The target is phosphate-selective porin O and P from Prevotella sp. tf2-5, and the binder is a nanobody, a single antibody domain.

Target sequence, which may be one domain of the protein: MIRNSVIGELHYQPAAHWNLFVKGAVEKASLRKVEAFRNYRTSYTYQAAVQWFPDLTQDARLSLAYVGKSVKYKDGCGLEDYNNNRIELSLIYRIKVY

Starting nanobody sequence: QVQLVESGGGLVQAGDSLTLSCAASGRTDSINSMGWFRQHPGKEREFVASIFLKNGETYYADSVKGRFTISRDDVKNMVYLQMNSLKPEDTAVYYCAADLSWFFTREDTLYHYWGQGTQVTVSS

Structures and binding outcomes alike are computed here: they are a structure prediction model's presumably reasonable guesses, and nothing was measured. Residue numbers simply count along each chain as shown.

## Trial 1: valine in place of Glu57

The starting design is the first template. Its Glu57 sits in the second binding loop (CDR2) and forms a salt bridge with the target's Arg61. The substitution puts valine there.

Following valine in place of Glu57, this binder is predicted to bind the target more weakly. The template keeps Glu57.

In the model, Val57 rests against the target's Ile92 and no longer pairs with Arg61. Further away, the binder's Asp108 also loses its salt bridge with the target's Lys69. The likely reason is charge: valine can make a greasy contact, but it cannot balance a positive arginine.

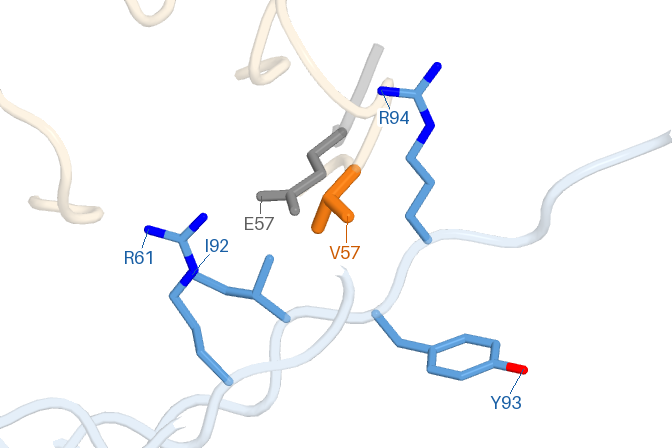
Close-up of valine in place of Glu57, with the old side chain in gray, the new one in orange and the target's Arg61, Ile92, Tyr93 and Arg94 in blue. Only one of the repeated predictions is pictured each time, with dashes for its possible hydrogen bonds; the text goes by what most predictions agree on, which may be fewer bonds.

## Trial 2: serine in place of Asn55

Asn55 is also in CDR2, two positions before Glu57. In the template it lies against the target's Arg94. Serine is a smaller polar residue.

It is the variant with serine in place of Asn55 that is assessed here, and its predicted binding is on par with that of the template. The template stays as it was, with Asn55.

Ser55 makes only slight contact with Arg94. Both side chains are polar and uncharged, and the asparagine's contact was probably contributing little.

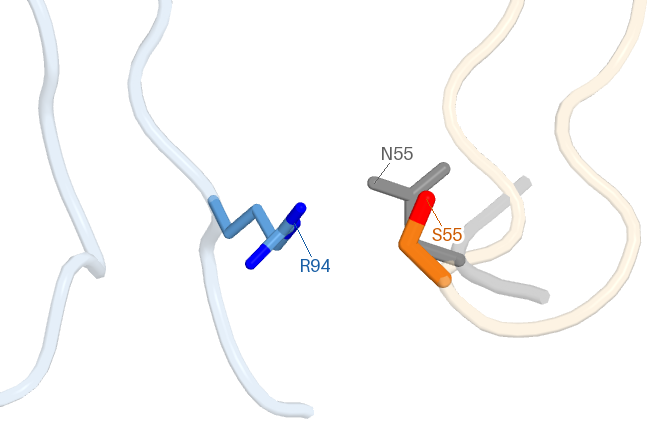
Close-up of serine in place of Asn55, with the target's Arg94.

## Trial 3: threonine in place of Glu57

This trial returns to position 57, where Glu57 still pairs with the target's Arg61. Threonine is polar, like glutamate, but has no charge.

The binder bearing threonine in place of Glu57 is predicted to engage the target less tightly than the template does. Glu57 stays.

The threonine side chain gains a hydrogen bond to the backbone of the target's Tyr93, but the salt bridge is gone. Elsewhere, the binder's Thr105 loses its hydrogen bond to the target's Gln47. As with valine, the missing negative charge is a plausible cause, and here a new hydrogen bond does not make up for it.

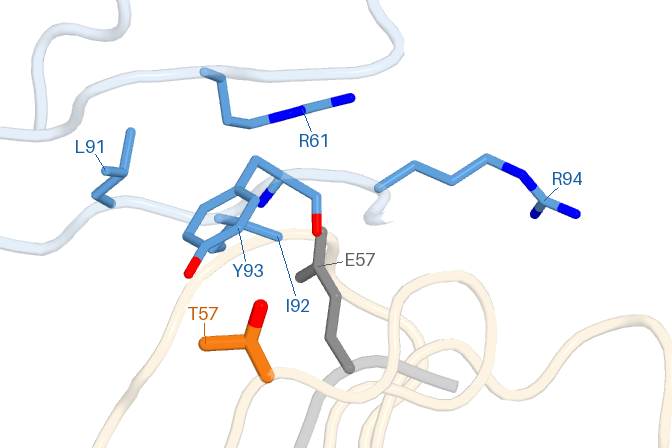
Close-up of threonine in place of Glu57, with the target's Arg61, Leu91, Ile92, Tyr93 and Arg94.

## Trial 4: glutamate in place of Asn55

Position 55 comes up again, with Asn55 still lying against the target's Arg94. This time the substitution is glutamate, which is longer than asparagine and negatively charged.

Following glutamate in place of Asn55, the binder–target complex shows improved binding in the prediction. Glu55 is carried forward into the new template.

Glu55 forms a salt bridge with the target's Arg61 and also lies against Ile92, Tyr93 and Arg94. Glu57 gives up its own bridge to Arg61, so the pairing has moved from one loop position to the other. Nearby, the binder's Phe52 now rests against Ile92. A negative side chain between two target arginines is a sensible match, and probably part of the gain.

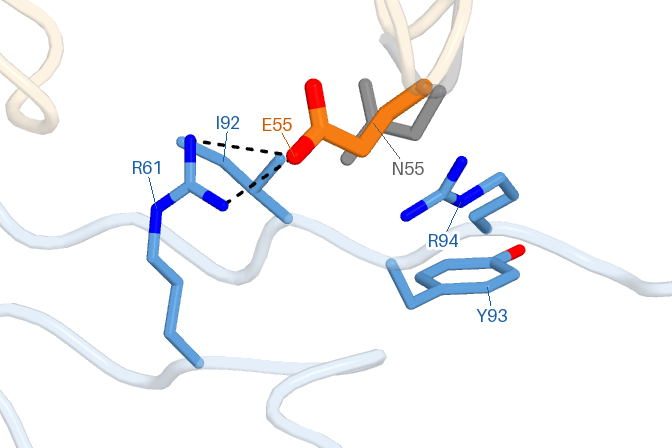
Close-up of glutamate in place of Asn55, with the old binder laid onto the new pose and the target's Arg61, Ile92, Tyr93 and Arg94.

## Trial 5: tyrosine in place of Trp102

Trp102 belongs to the long third loop (CDR3). Its side chain lies against the target's Phe53 and Arg61, while its backbone hydrogen-bonds to Gln51 and Arg61. Tyrosine is a smaller aromatic residue.

The variant with tyrosine in place of Trp102 probably binds as strongly as the template, by this prediction. Trp102 stays.

Tyr102 still lies against Arg61 and keeps the backbone hydrogen bond to Gln51, but it loses the one to Arg61 and the contact with Phe53. The contacts that remain may be enough to hold this part of the loop in place.

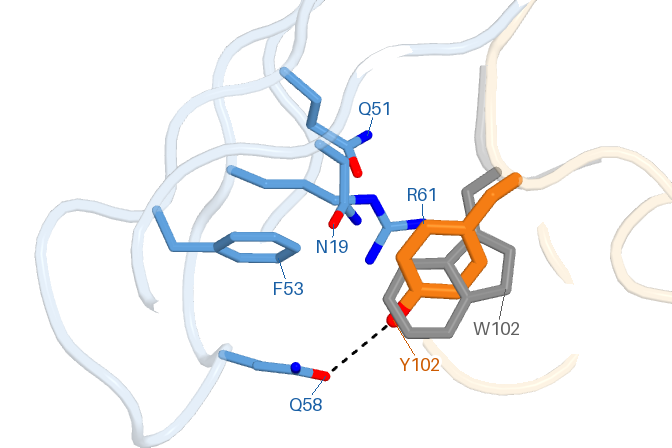
Close-up of tyrosine in place of Trp102, with the target's Asn19, Gln51, Phe53, Gln58 and Arg61.

## Trial 6: histidine in place of Tyr59

Tyr59, near the end of CDR2, rests against the target's Ser90. Histidine keeps a ring but is smaller and more polar.

Following histidine in place of Tyr59, this binder is predicted to bind the target as strongly as before. The template keeps Tyr59.

His59 only grazes Ser90 and Leu91, while the binder's Glu57 comes to lie against the target's Tyr93. The tyrosine's contact was modest to begin with, which may be why shrinking it costs little.

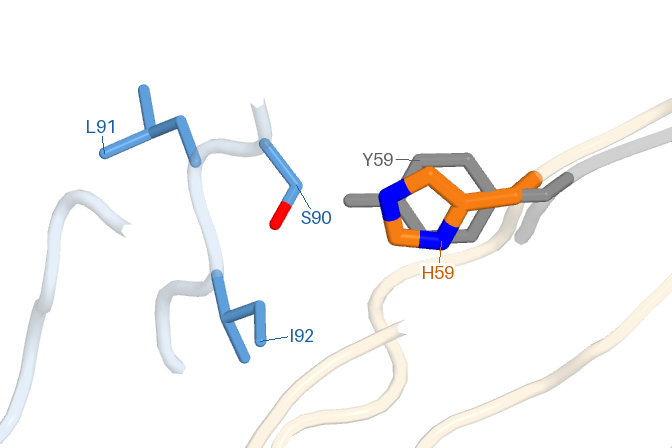
Close-up of histidine in place of Tyr59, with the target's Ser90, Leu91 and Ile92.

## Trial 7: valine in place of Tyr111

Tyr111 lies towards the end of CDR3, at the margin of the interface, where it has only a faint contact with the target's Ile7. Valine is smaller and lacks the ring.

It is the variant with valine in place of Tyr111 that is assessed here, and its predicted binding is weaker than that of the template. Tyr111 stays.

Val111 has the same faint contact with Ile7. The one listed change is distant: the binder's Gln39 loses its hydrogen bond to the target's Arg3. The contacts do not really explain this result.

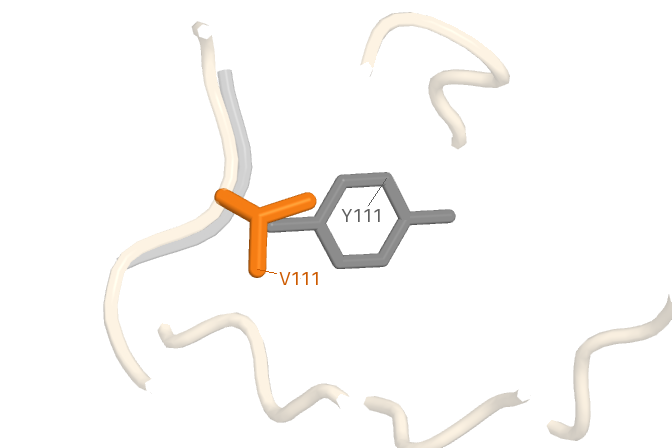
Close-up of valine in place of Tyr111, where no target residue is close enough to be drawn.

## Trial 8: leucine in place of Ser101

Ser101 is in CDR3. It hydrogen-bonds to the target's Glu9 and Lys23 and lies against Phe21. Leucine is larger and greasy, and its side chain cannot form hydrogen bonds.

The binder bearing leucine in place of Ser101 is predicted to engage the target as tightly as the template does. Ser101 stays.

Leu101 has only light contact with Lys23 and Arg61, and the hydrogen bonds are lost. Its neighbor Trp102 shifts from the target's Phe53 to Phe21, and the binder's Arg106 now lies against the target's Arg86. These rearrangements may offset the lost polar contacts.

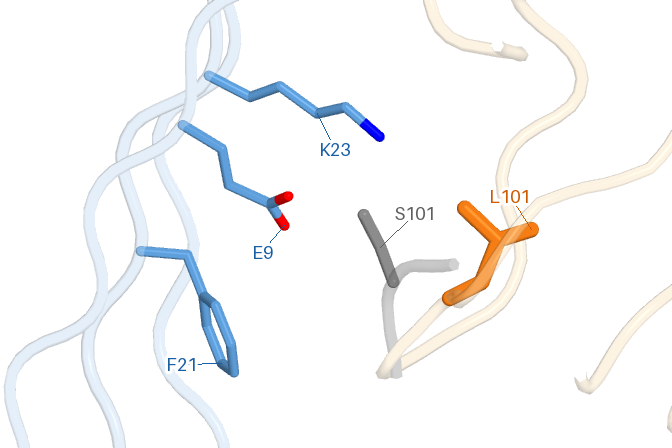
Close-up of leucine in place of Ser101, with the target's Glu9, Phe21 and Lys23.

## Trial 9: methionine in place of Phe104

Phe104 is in the middle of CDR3 and only brushes the target's Gln47, Glu88 and Ser90. Methionine is also hydrophobic, but flexible and without a ring.

Following methionine in place of Phe104, the binder–target complex shows unchanged binding in the prediction. Phe104 stays in the template.

Met104 brushes the same three target residues just as lightly. One hydrophobic side chain has replaced another without gaining any hold, which fits the flat outcome.

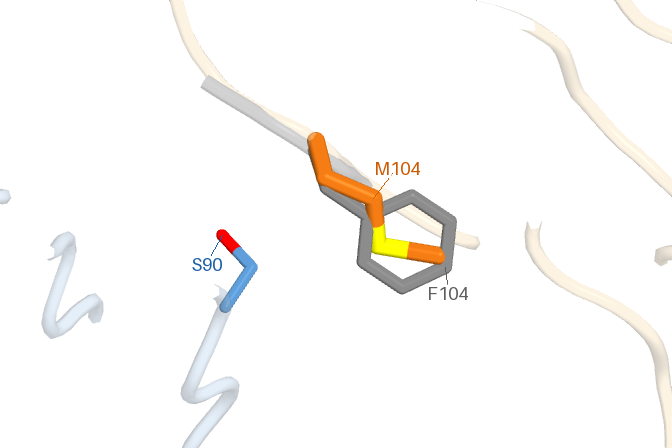
Close-up of methionine in place of Phe104, with the target's Ser90.

## Trial 10: tryptophan in place of Phe104

At the same position, Phe104 still makes only light contact with Gln47, Glu88 and Ser90. Tryptophan is aromatic too, but larger.

The variant with tryptophan in place of Phe104 probably binds more strongly than the template, according to the prediction. Trp104 joins Glu55 in the new template.

Trp104 lies firmly against the target's Glu88 and Ser90. The binder's Arg106 also settles against the target's Arg86, although that brings two positive charges close together, and Gln39 loses its hydrogen bond to Arg3. The larger aromatic surface is the likely benefit, since it turns a glancing contact into a real one.

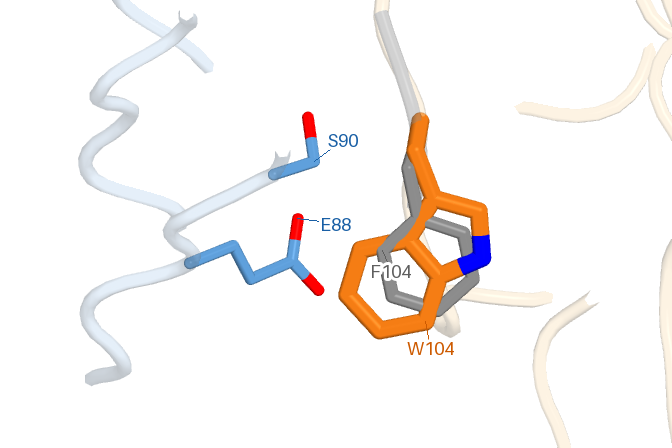
Close-up of tryptophan in place of Phe104, with the target's Glu88 and Ser90.

## Trial 11: leucine in place of Asp99

Asp99, at the start of CDR3, forms a salt bridge with the target's Lys23. Leucine is somewhat larger and carries no charge.

Following leucine in place of Asp99, this binder is predicted to bind the target more weakly. Asp99 stays.

Leu99 hardly meets Lys23. The neighboring Trp102 loses its backbone hydrogen bonds to the target's Gln51 and Arg61, while Phe103 gains contact with Asn19. Losing the negative charge opposite a lysine probably accounts for at least some of the drop.

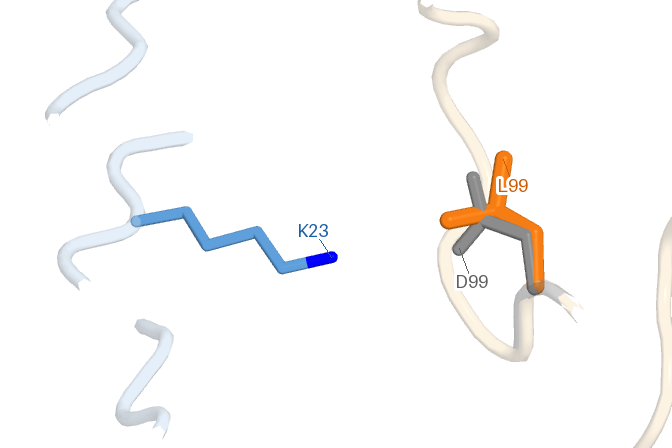
Close-up of leucine in place of Asp99, with the target's Lys23.

## Trial 12: isoleucine in place of Phe103

Phe103, in CDR3, lies against the target's Phe21, Ala49, Val50, Gln51 and Ser63. Isoleucine is smaller and not aromatic, but still hydrophobic.

It is the variant with isoleucine in place of Phe103 that is assessed here, and its predicted binding is stronger than that of the template. Ile103 is carried forward alongside Glu55 and Trp104.

Ile103 keeps its contacts with Phe21, Ala49 and Gln51 but loses those with Val50 and Ser63. Trp102 now rests against Phe21, where Ser101 no longer does. Isoleucine still suits the greasy part of this surface, but the contact list alone does not show why it should do better than phenylalanine.

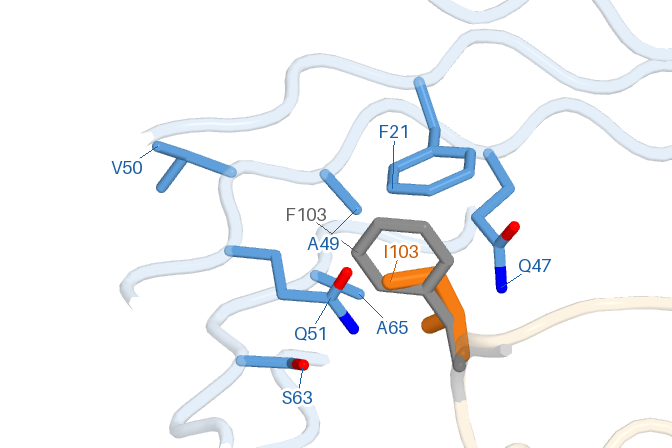
Close-up of isoleucine in place of Phe103, with the target's Phe21, Gln47, Ala49, Val50, Gln51, Ser63 and Ala65.

## Trial 13: glutamate in place of Trp102

In the current template, Trp102 lies against the target's Phe21 and Phe53, and its backbone hydrogen-bonds to Gln51 and Arg61. The substitution swaps this large aromatic residue for a charged one.

The binder bearing glutamate in place of Trp102 is predicted to engage the target as tightly as the template does. Trp102 stays.

Glu102 keeps the contact with Phe21 and both backbone hydrogen bonds, losing only Phe53. Those backbone bonds do not come from the side chain, which may help explain why such different residues are tolerated here.

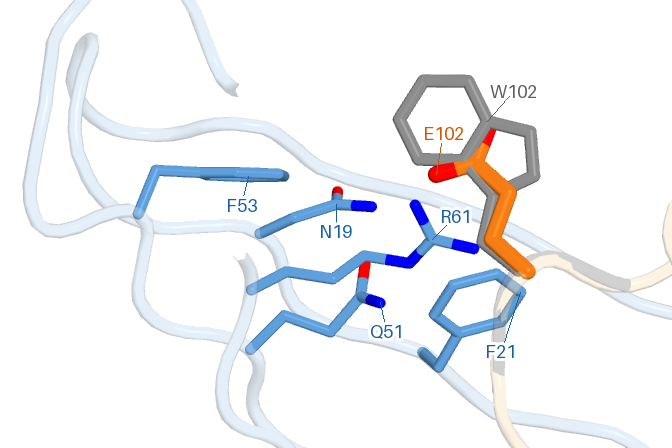
Close-up of glutamate in place of Trp102, with the target's Asn19, Phe21, Gln51, Phe53 and Arg61.

## Trial 14: valine in place of Asp99

Asp99 still forms its salt bridge with the target's Lys23. Valine, like leucine, is hydrophobic and uncharged, but it is smaller.

Following valine in place of Asp99, the binder–target complex shows severely impaired binding in the prediction. Asp99 stays.

The model does not settle on a reliable placement for this variant, so its new contacts cannot be read. The loss of charge opposite Lys23 is again a reasonable suspect, though it does not explain why valine fares so badly.

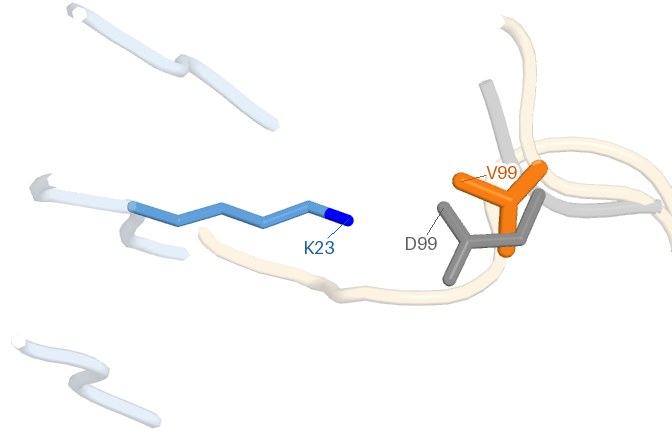
Close-up of valine in place of Asp99, with the variant laid onto the earlier design's pose and the target's Lys23.

## Trial 15: asparagine in place of Phe52

Phe52, in CDR2, rests against the target's Ile92. Asparagine is smaller and polar.

The variant with asparagine in place of Phe52 probably binds less strongly than the template, by this prediction. Phe52 stays.

Asn52 only skims Arg61 and Ile92. Around it, Glu55 loses its contact with the target's Tyr93, and the Tyr59 side chain loses a hydrogen bond to the backbone of Leu91. A polar side chain is a poor partner for isoleucine, which probably contributes to the loss.

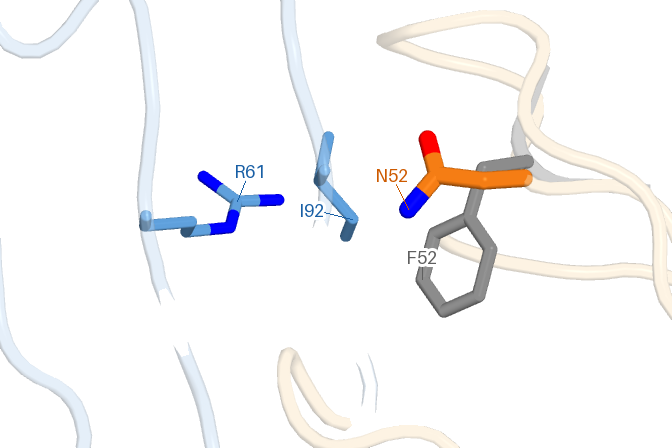
Close-up of asparagine in place of Phe52, with the target's Arg61 and Ile92.

## Trial 16: asparagine in place of Asp108

Asp108, in the later part of CDR3, forms a salt bridge with the target's Lys69. Asparagine is nearly the same size but has no charge.

Following asparagine in place of Asp108, this binder is predicted to bind the target far more weakly. Asp108 stays.

Here too the model finds no dependable placement, so there are no new contacts to compare. Because the two side chains are so alike in size, the missing negative charge is the natural suspect.

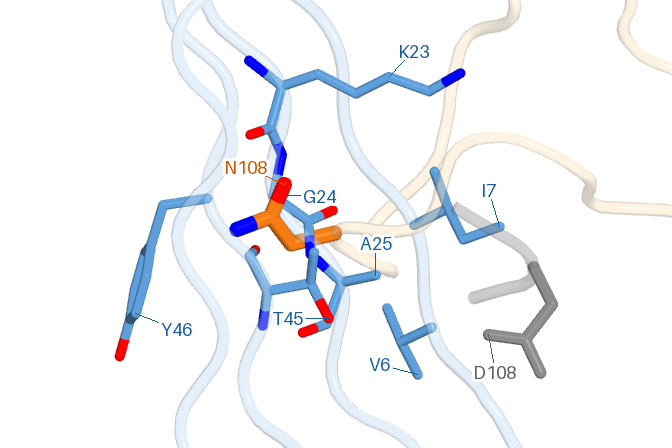
Close-up of asparagine in place of Asp108, with the variant laid onto the earlier design's pose and the target's Val6, Ile7, Lys23, Gly24, Ala25, Thr45 and Tyr46.

## The best design and what this target wants

The overall best is the template that emerged from trial 12. It differs from the starting design by glutamate in place of Asn55, isoleucine in place of Phe103 and tryptophan in place of Phe104, and its predicted binding is far stronger than the start's.

Final nanobody sequence: QVQLVESGGGLVQAGDSLTLSCAASGRTDSINSMGWFRQHPGKEREFVASIFLKEGETYYADSVKGRFTISRDDVKNMVYLQMNSLKPEDTAVYYCAADLSWIWTREDTLYHYWGQGTQVTVSS

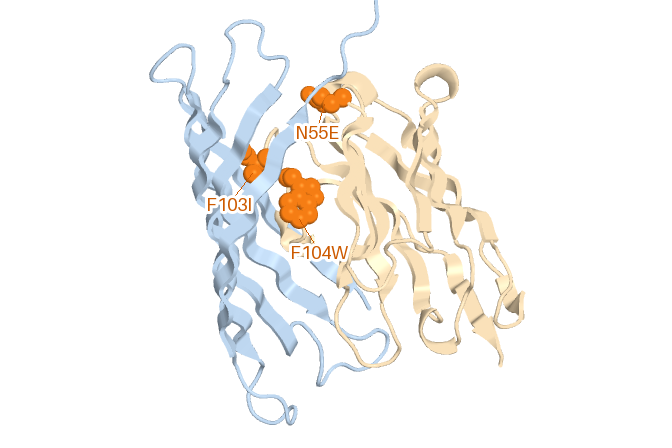
The whole final complex, with the target in pale blue, the binder in pale orange and the side chains that differ from the start as orange spheres.

This stretch of the target is rich in positive charge, and the predictions favor a binder that answers it with well-placed acids. Asp99 faces Lys23 and Asp108 faces Lys69, and every uncharged replacement tried at either position is predicted to weaken binding. In CDR2, a glutamate facing Arg61 looks valuable. Position 55 now fills that role, while serine there merely matches asparagine. Glu57 mattered when it held the bridge itself, but whether it is still needed beside Glu55 was not tested.

Between the charges, the predictions favor hydrophobic side chains. Position 52 calls for an aromatic residue such as phenylalanine against Ile92, and polar asparagine is best avoided. Position 104 rewards the breadth of tryptophan, whereas methionine does no better than phenylalanine. Position 103 does well with isoleucine, for reasons that remain unclear. Tyr111 is best left alone, even though its contacts do not show why.

Other positions look forgiving. Trp102 can become tyrosine or glutamate, Ser101 leucine, and Tyr59 histidine, each with little predicted change, although each was tested only in the template of its moment. Several residues that look important in the final model, including Glu44, Arg45 and Glu107, were never varied, so their salt bridges with the target are suggestive rather than tested.